The target is methylated-DNA--[protein]-cysteine S-methyltransferase from an Actinomycetes bacterium.

Target sequence: MLGIGECPWRRRHPTRTGHGARTEQLTVASSLTWAIVTTPLGRFAIGGTEVAITTVLLPHEVSESDLDTDPSHLVGDAARQLDEFVTGTRRTFDLALSSEGTVFQEAVWQSLSMIDYGEIRSYGWVGDQVGSPKGPRAVGQALGKNPIPIFRPCHRVVGASGLGGYGGGLALKRALLELEGVDARYL

Starting minibinder: MIIESYDEETYKRIYRKIYNLTIADYKATGDEEKFKEGFKFADLFQKAFRNDKEKAQKTLEAFYKFIQ

This is the structural model for those sequences.
């Protein structure tokens, strides 16, 4: 890991340009609703339609003034599951998820569901699953654009010589790994 | 195909199979719409496996008809 704070990659939201641009694109198909989840790791926001969770906002991204706080039952259930996960009483999620990315992005994001709670994998391992040897940088770029972090656990992917990057910052990544019982001292 | 157990090892094995078949089909056909639909089955299976055994079984059966 190089330098204080920033790594070679940062979390990105390909459809997010500020306070709600992504939600406008999704309104054509279904209305989005949101739930705010206050946890010891910060405040998260979960967004979704009536049929799927589409978005998790990490604490630095959350603004209450821009979110509909009357969640659907599905979004409310996801909020409860996130709360249970952060408080240590849930290890797996039973949520309907939906994301919109390139073929490569989707393959990367979907492979994350094969990484168990409390386990880590390398960027190379992810590249092997998707069957494209584009290397760790391309995998990292795709992980940084994960629209549904935690539920698709990009925090479980680490570099050969350190944590790598994380859209919510390395302090949050380390806290998530430690919550899961990963000894992050070796990363 | 019948799901014989509902433990985490069985979940992982089946999820990996859905994933691998979806990837393999895309490599053979280049069909992006079908690729995305295959992953919708993966997400549906993940949701159902731990919550609704009948739906998990039906999702898996539907996936195999879809991917063939």
């Amino acid at each position: 890991m190089l330098g204080i704070g920033e790594c070679p990659w940062r979390r990105r939201h390909p459809t997010r340009t500020g306070h709600g641009a992504r939600t406008e694109q999704l309104t054509v198909a279904s209305s989005l609703t949101w739930a705010i989840v206050t946890t010891p790791l910060g405040r998260f926001a979960i967004g979704g339609t009536e049929v799927a969770i589409t978005t998790v906002l990490l604490p630095h991204e959350v603004s209450e003034s821009d979110l509909d706080t009357d969640p659907s039952h599905l979004v409310g259930d996801a909020a409860r599951q996130l709360d249970e996960f952060v408080t240590g009483t849930r290890r797996t999620f039973d949520l309907a998820l939906s994301s919109e990315g390139t073929v490569f992005q989707e393959a990367v994001w979907q492979s994350l569901s094969m990484i168990d709670y409390g386990e880590i994998r390398s960027y190379g391992w992810v590249g092997d699953q998707v069957g494209s040897p584009k290397g760790p940088r391309a995998v990292g770029q795709a992980l940084g654009k994960n629209p549904i972090p935690i539920f698709r656990p990009c925090h479980r992917v680490v570099g050969a010589s350190g944590l790598g990057g994380y859209g919510g910052g390395l302090a949050l990544k380390r806290a998530l790994l430690e919550l899961e019982g990963v000894d992050a001292r070796y990363l | 195909m019948i799901i014989e157990s509902y433990d985490e090892e069985t979940y992982k094995r089946i999820y990996r199979k859905i994933y691998n078949l979806t990837i393999a089909d895309y490599k053979a056909t280049g069909d992006e719409e079908k690729f995305k639909e295959g992953f919708k089955f993966a997400d549906l299976f993940q949701k159902a496996f731990r919550n609704d055994k009948e739906k998990a079984q039906k999702t898996l059966e539907a996936f195999y008809k879809f991917i063939q």

Every structure and outcome here is computed rather than measured, so each statement about binding is a prediction from a modeled interface.

The first design makes the swap E32D in the binder's second helix, where the glutamate rests against the target's V103. Predicted affinity decreases, and the starting sequence remains the running best. The variant cannot be placed reliably on the target. Aspartate keeps the charge but is one carbon shorter, so lost reach may matter in this background.

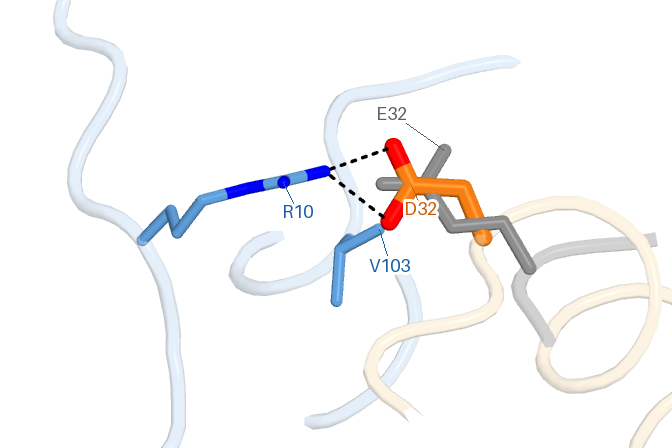
E32D is shown near the target's R10 and V103, with the old side chain gray, the new one orange and target residues blue. Each close-up shows one of several predicted models, with close polar atoms joined by dashes; some don't hold up in repeat predictions, and the text doesn't count them.

The next design pairs R16Y with Q46Y. In the binder's first helix, R16 lies against the target's M114 and hydrogen-bonds to Q129, while binder Q46 only grazes target F93, L97 and S113. Predicted affinity decreases sharply. No dependable binding mode emerges, and the cost cannot be assigned to either tyrosine.

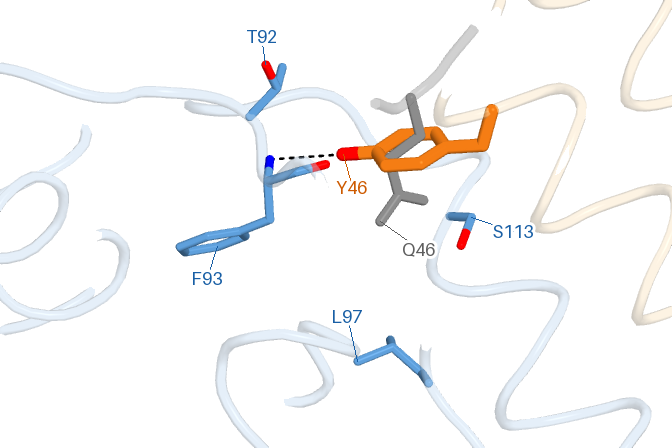
Q46Y is shown with the target's T92, F93, L97 and S113.

E32S and Q46G trim the glutamate beside target V103 and the glutamine near target F93, L97 and S113. The result is a large decrease in predicted affinity, with no trustworthy placement. Serine offers less surface and glycine tends to loosen a helix, so either could contribute.

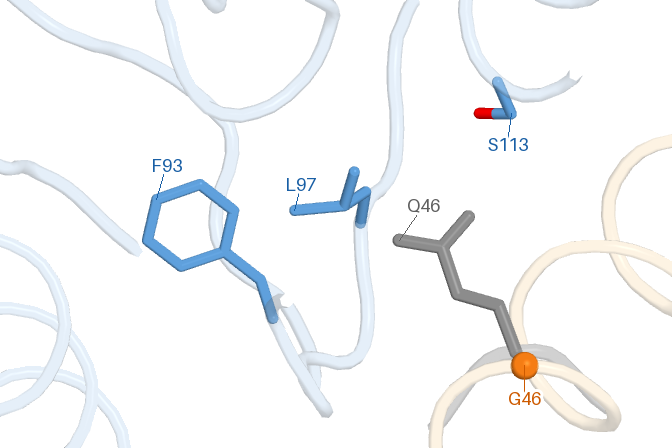
Q46G, overlaid on the earlier pose, is shown with the target's F93, L97 and S113.

E8K and E32K reverse the charge of binder glutamates that respectively brush target T92 and lean on V103. Predicted affinity decreases steeply. The added positive charge may be unwelcome, but the docking is too uncertain to show where.

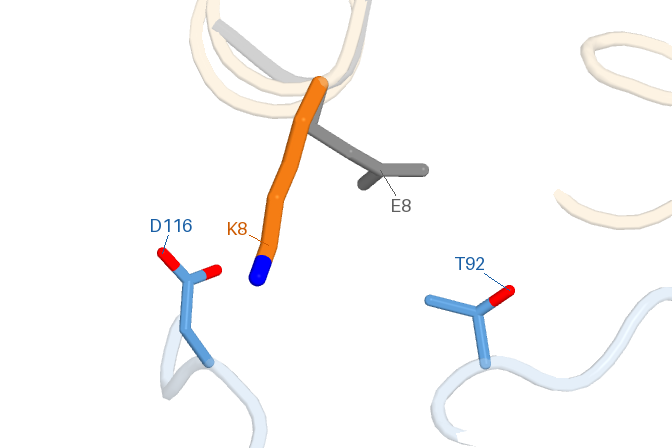
E8K, overlaid on the earlier pose, is shown with the target's T92 and D116.

Another design combines Y26F, Q46N and R50Y. Binder Y26 sits against target V103, Q46 makes its light contacts, and the loop residue R50 hydrogen-bonds to target T92 and the backbone of F93. A large decrease in predicted affinity follows, and the binder's position is unresolved. Losing arginine's hydrogen bonds is a plausible cause, though the other swaps could share the blame.

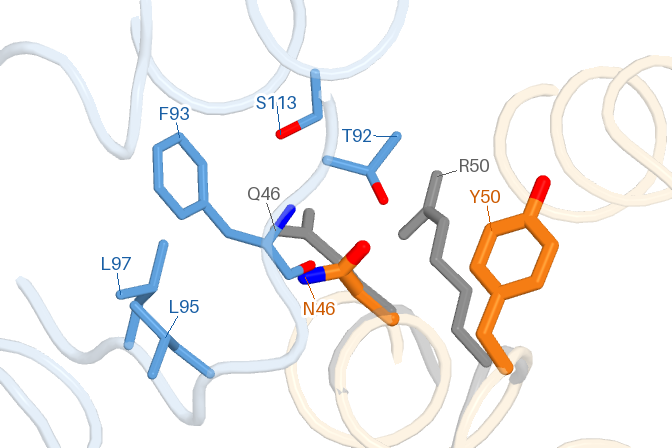
Q46N and R50Y, overlaid on the earlier pose, are shown with the target's T92, F93, L95, L97 and S113.

K27I, Q46I and N51S alter residues at the margins of contact: K27 skims target V130 and G131, Q46 the patch around L97, and N51 the target's D94. Predicted affinity decreases greatly, leaving no reliable complex. Such faint original contacts do not explain the loss.

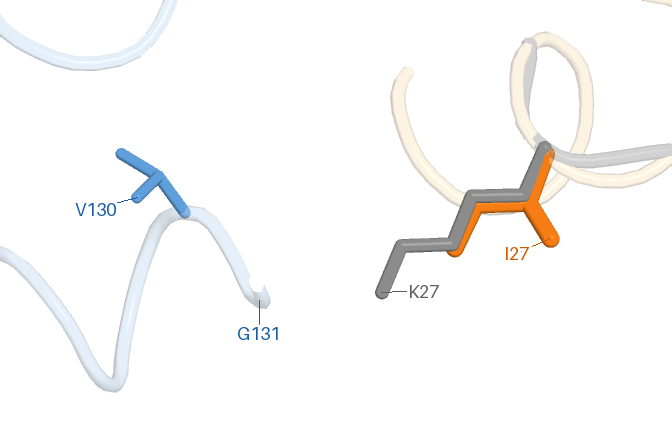
K27I, overlaid on the earlier pose, is shown with the target's V130 and G131.

S5D arrives together with D43S. Binder S5 has no lasting contact with the target, whereas D43, in the second helix, touches target L97, hydrogen-bonds to Q110 and forms a salt bridge with R152. Predicted affinity increases greatly, and this design becomes the running best.

D5 also stays clear of the target, while S43 hydrogen-bonds to the backbone of target L97. Elsewhere, binder Y19 settles against target A107, K27 bonds to the backbone of G131, and R50 gains a salt bridge with D94. Burying a carboxylate carries a cost in lost water that even a salt bridge may not repay, so a small neutral hydroxyl could fit better here. Neither swap is tested alone, however.

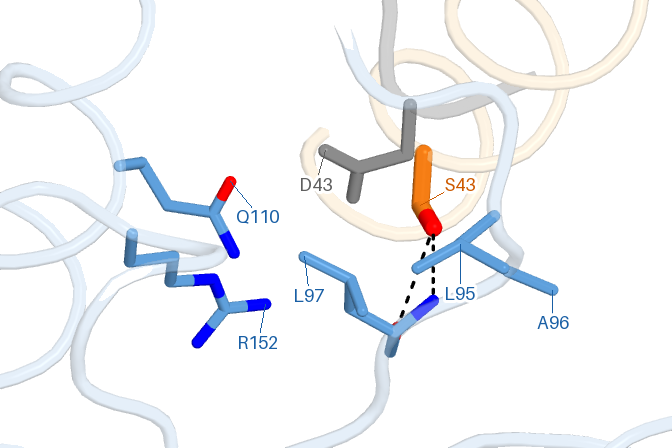
D43S is shown with the target's L95, A96, L97, Q110 and R152.

On this background, E8D shortens the first-helix glutamate that glances off target T92. Predicted affinity decreases sharply, and the binder no longer has a well-defined placement. The contacts offer no explanation, though aspartate's weaker preference for helices might play a part.

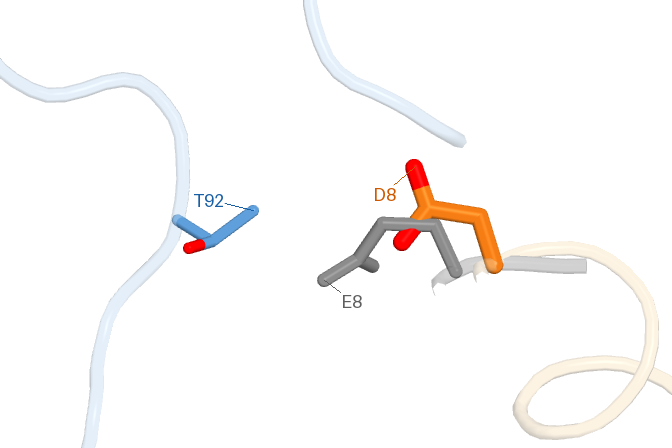
E8D is shown beside the target's T92.

K47A cuts back a second-helix lysine lying across target D94, L95 and A96. This brings a large increase in predicted affinity and a new running best. Alanine keeps the contacts with L95 and A96, while binder N51 loses a hydrogen bond to target D94. A compact, helix-favoring side chain probably meets this target loop without the cost of confining a long, charged one.

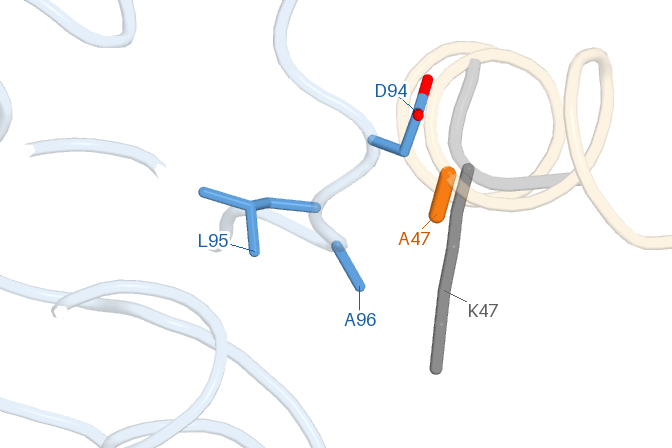
K47A is shown with the target's D94, L95 and A96.

E32D is now tried on the updated running best, where the glutamate still touches target V103. Predicted affinity is essentially unchanged, and the swap is not kept. Aspartate maintains the contact. Its earlier penalty thus seems to depend on the background, perhaps because the starting interface had less margin for change.

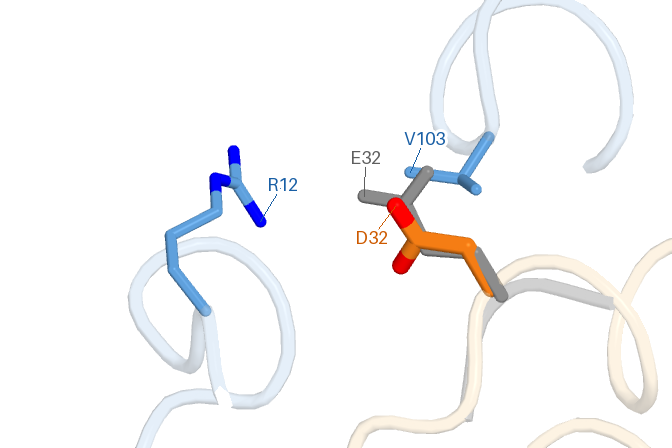
E32D, with the old binder overlaid on the new pose, is shown near the target's R12 and V103.

K27L, E32D and N51T change the binder residues beside target G131, V103 and D94, respectively. Predicted affinity holds steady, so the running best stands. L27 brushes target P8, W9 and G131, and T51 rests on D94. D32 adds a salt bridge with target R11 and a hydrogen bond to H13. These new contacts bring no net gain, possibly because exposed polar pairs compete with water.

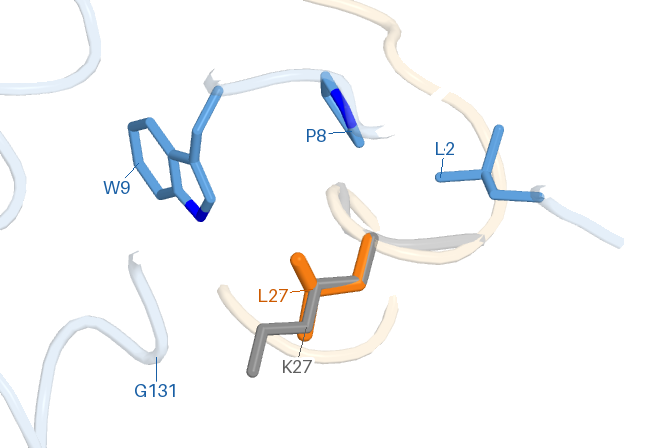
K27L, with the old binder overlaid on the new pose, is shown with the target's L2, P8, W9 and G131.

The next design couples A47V with R50Q. Binder A47 nestles against target L95 and A96, and R50 hydrogen-bonds to T92 and pairs with the charge of D94. Predicted affinity decreases by a wide margin.

The binder shifts, V47 retains only A96, and Q50 has no persistent partner. Binder N51 regains its bond to target D94, but E8 moves close to the like-charged target D116. Loss of the arginine anchor and crowding by the branched valine are both plausible causes.

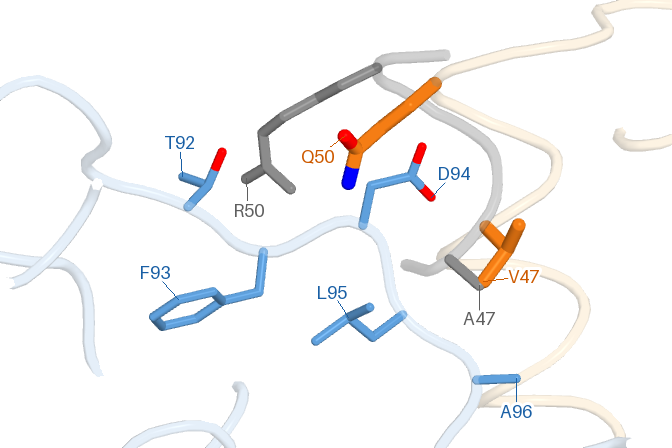
A47V and R50Q are shown with the target's T92, F93, D94, L95 and A96.

Y19F, E32D and F35A are made together. Binder Y19 lies among target A107, Q110, S111, M114 and Q129, hydrogen-bonding to the backbone of A107. E32 touches target V103, and F35 covers V103 and A107. Predicted affinity increases, and all three swaps enter the running best.

F19 keeps the ring's packing without the hydrogen bond, and D32 and A35 both touch V103. Binder I23 now meets target V130, and K36 reaches T102 and V103, while S43 gives up its bond to the L97 backbone. Removing bulk may let the helices seat more closely. Since E32D alone was neutral on this background, the gain likely involves Y19F, F35A or the combination.

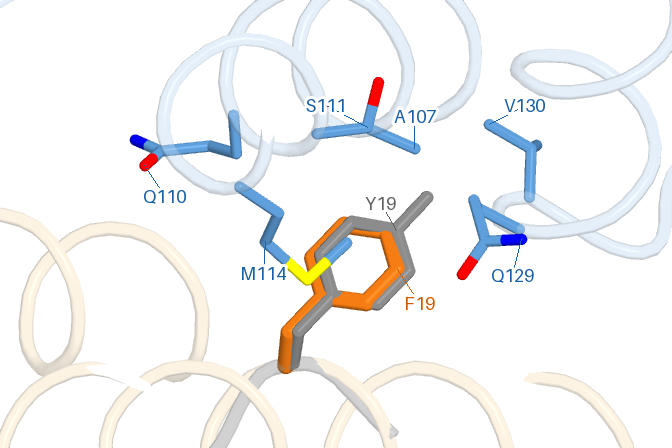
Y19F, with the old binder overlaid on the new pose, is shown with the target's A107, Q110, S111, M114, Q129 and V130.

Q46F replaces a glutamine that now hydrogen-bonds to target S113. There is no appreciable change in predicted affinity, and the glutamine stays. The ring lies against target F93 and L97, while binder R50 bonds to the F93 backbone and N51 meets D94. The new contacts appear to balance the lost bond, and the earlier losses involving position 46 do not show that glutamine is essential.

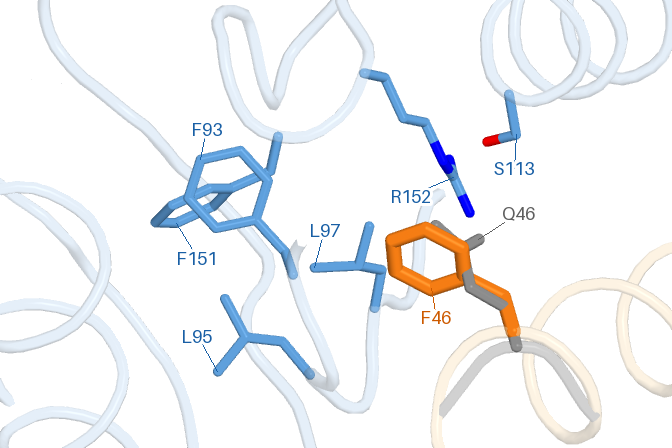
Q46F is shown with the target's F93, L95, L97, S113, F151 and R152.

Y15M removes a first-helix tyrosine that hydrogen-bonds to the side chain and backbone of target Q110 and rests on S113 and M114. Predicted affinity stays about level, and the swap is set aside. Methionine only grazes Q110 and S113. Binder F39 loses its backbone bond to Q110, and S43 its bonds to Q110 and R152. In exchange, binder F19 reaches target V130, A42 meets Q110, and S43 recovers the L97 backbone, a rearrangement that may compensate.

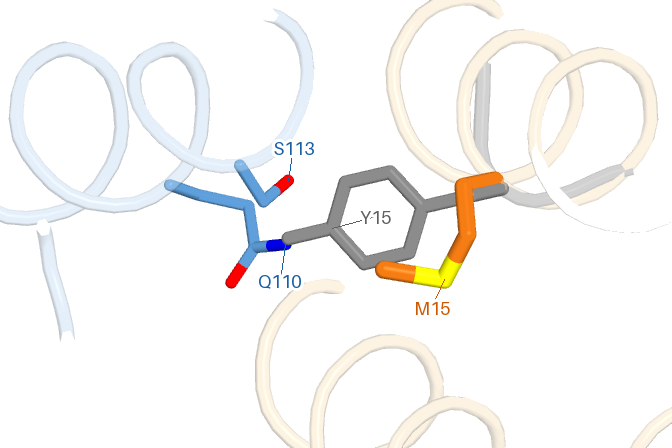
Y15M, with the old binder overlaid on the new pose, is shown with the target's Q110 and S113.

E37Q neutralizes a second-helix glutamate that forms a salt bridge with target R10. Predicted affinity scarcely moves, leaving the running best in place. Q37 finds no stable partner, which suggests the bridge contributes little.

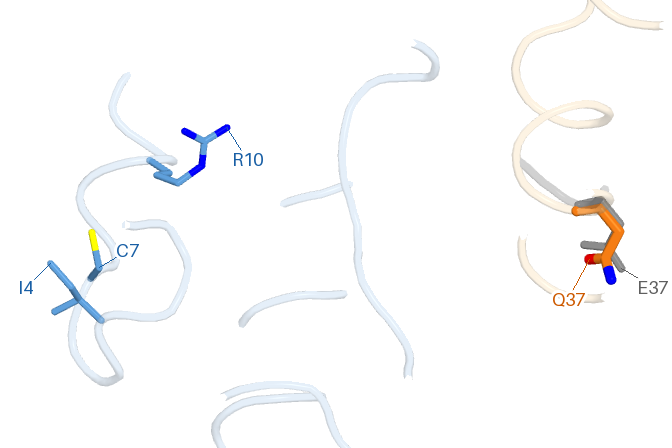
E37Q is shown with the target's I4, C7 and R10.

The best design overall carries S5D, Y19F, E32D, F35A, D43S and K47A. Its modeled interface is well defined, and its predicted affinity is far above that of the start.

Final minibinder: MIIEDYDEETYKRIYRKIFNLTIADYKATGDDEKAKEGFKFASLFQAAFRNDKEKAQKTLEAFYKFIQ

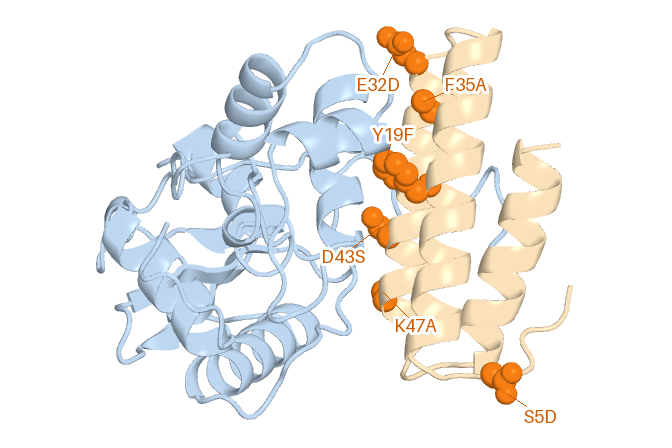
The final complex shows the target in pale blue and the binder in pale orange, with side chains that differ from the start as orange spheres.

The predictions favor a binder that lays nonpolar side chains along the target's helical face from V103 to M114. Binder F19 and F39 supply aromatic rings around target A107 and Q110, with Y26 and a small A35 at V103 and I23 at V130. Against the target loop from T92 to L97, the favored designs use small residues: alanine at binder position 47 and, on less direct evidence, serine at 43, which bonds to target Q110 and R152. Binder R50 provides a long positive side chain for target D94, and K12 pairs with D116, though K12 is never varied.

Binder positions 15, 32, 37 and 46 tolerate the single swaps tried on the improved backgrounds, and extra contacts alone do not ensure a predicted gain. The predictions argue against shortening binder E8 to aspartate or restoring lysine at 47. More tentatively, since these changes came with others, they also argue against aspartate at 43, valine at 47 and any loss of R50.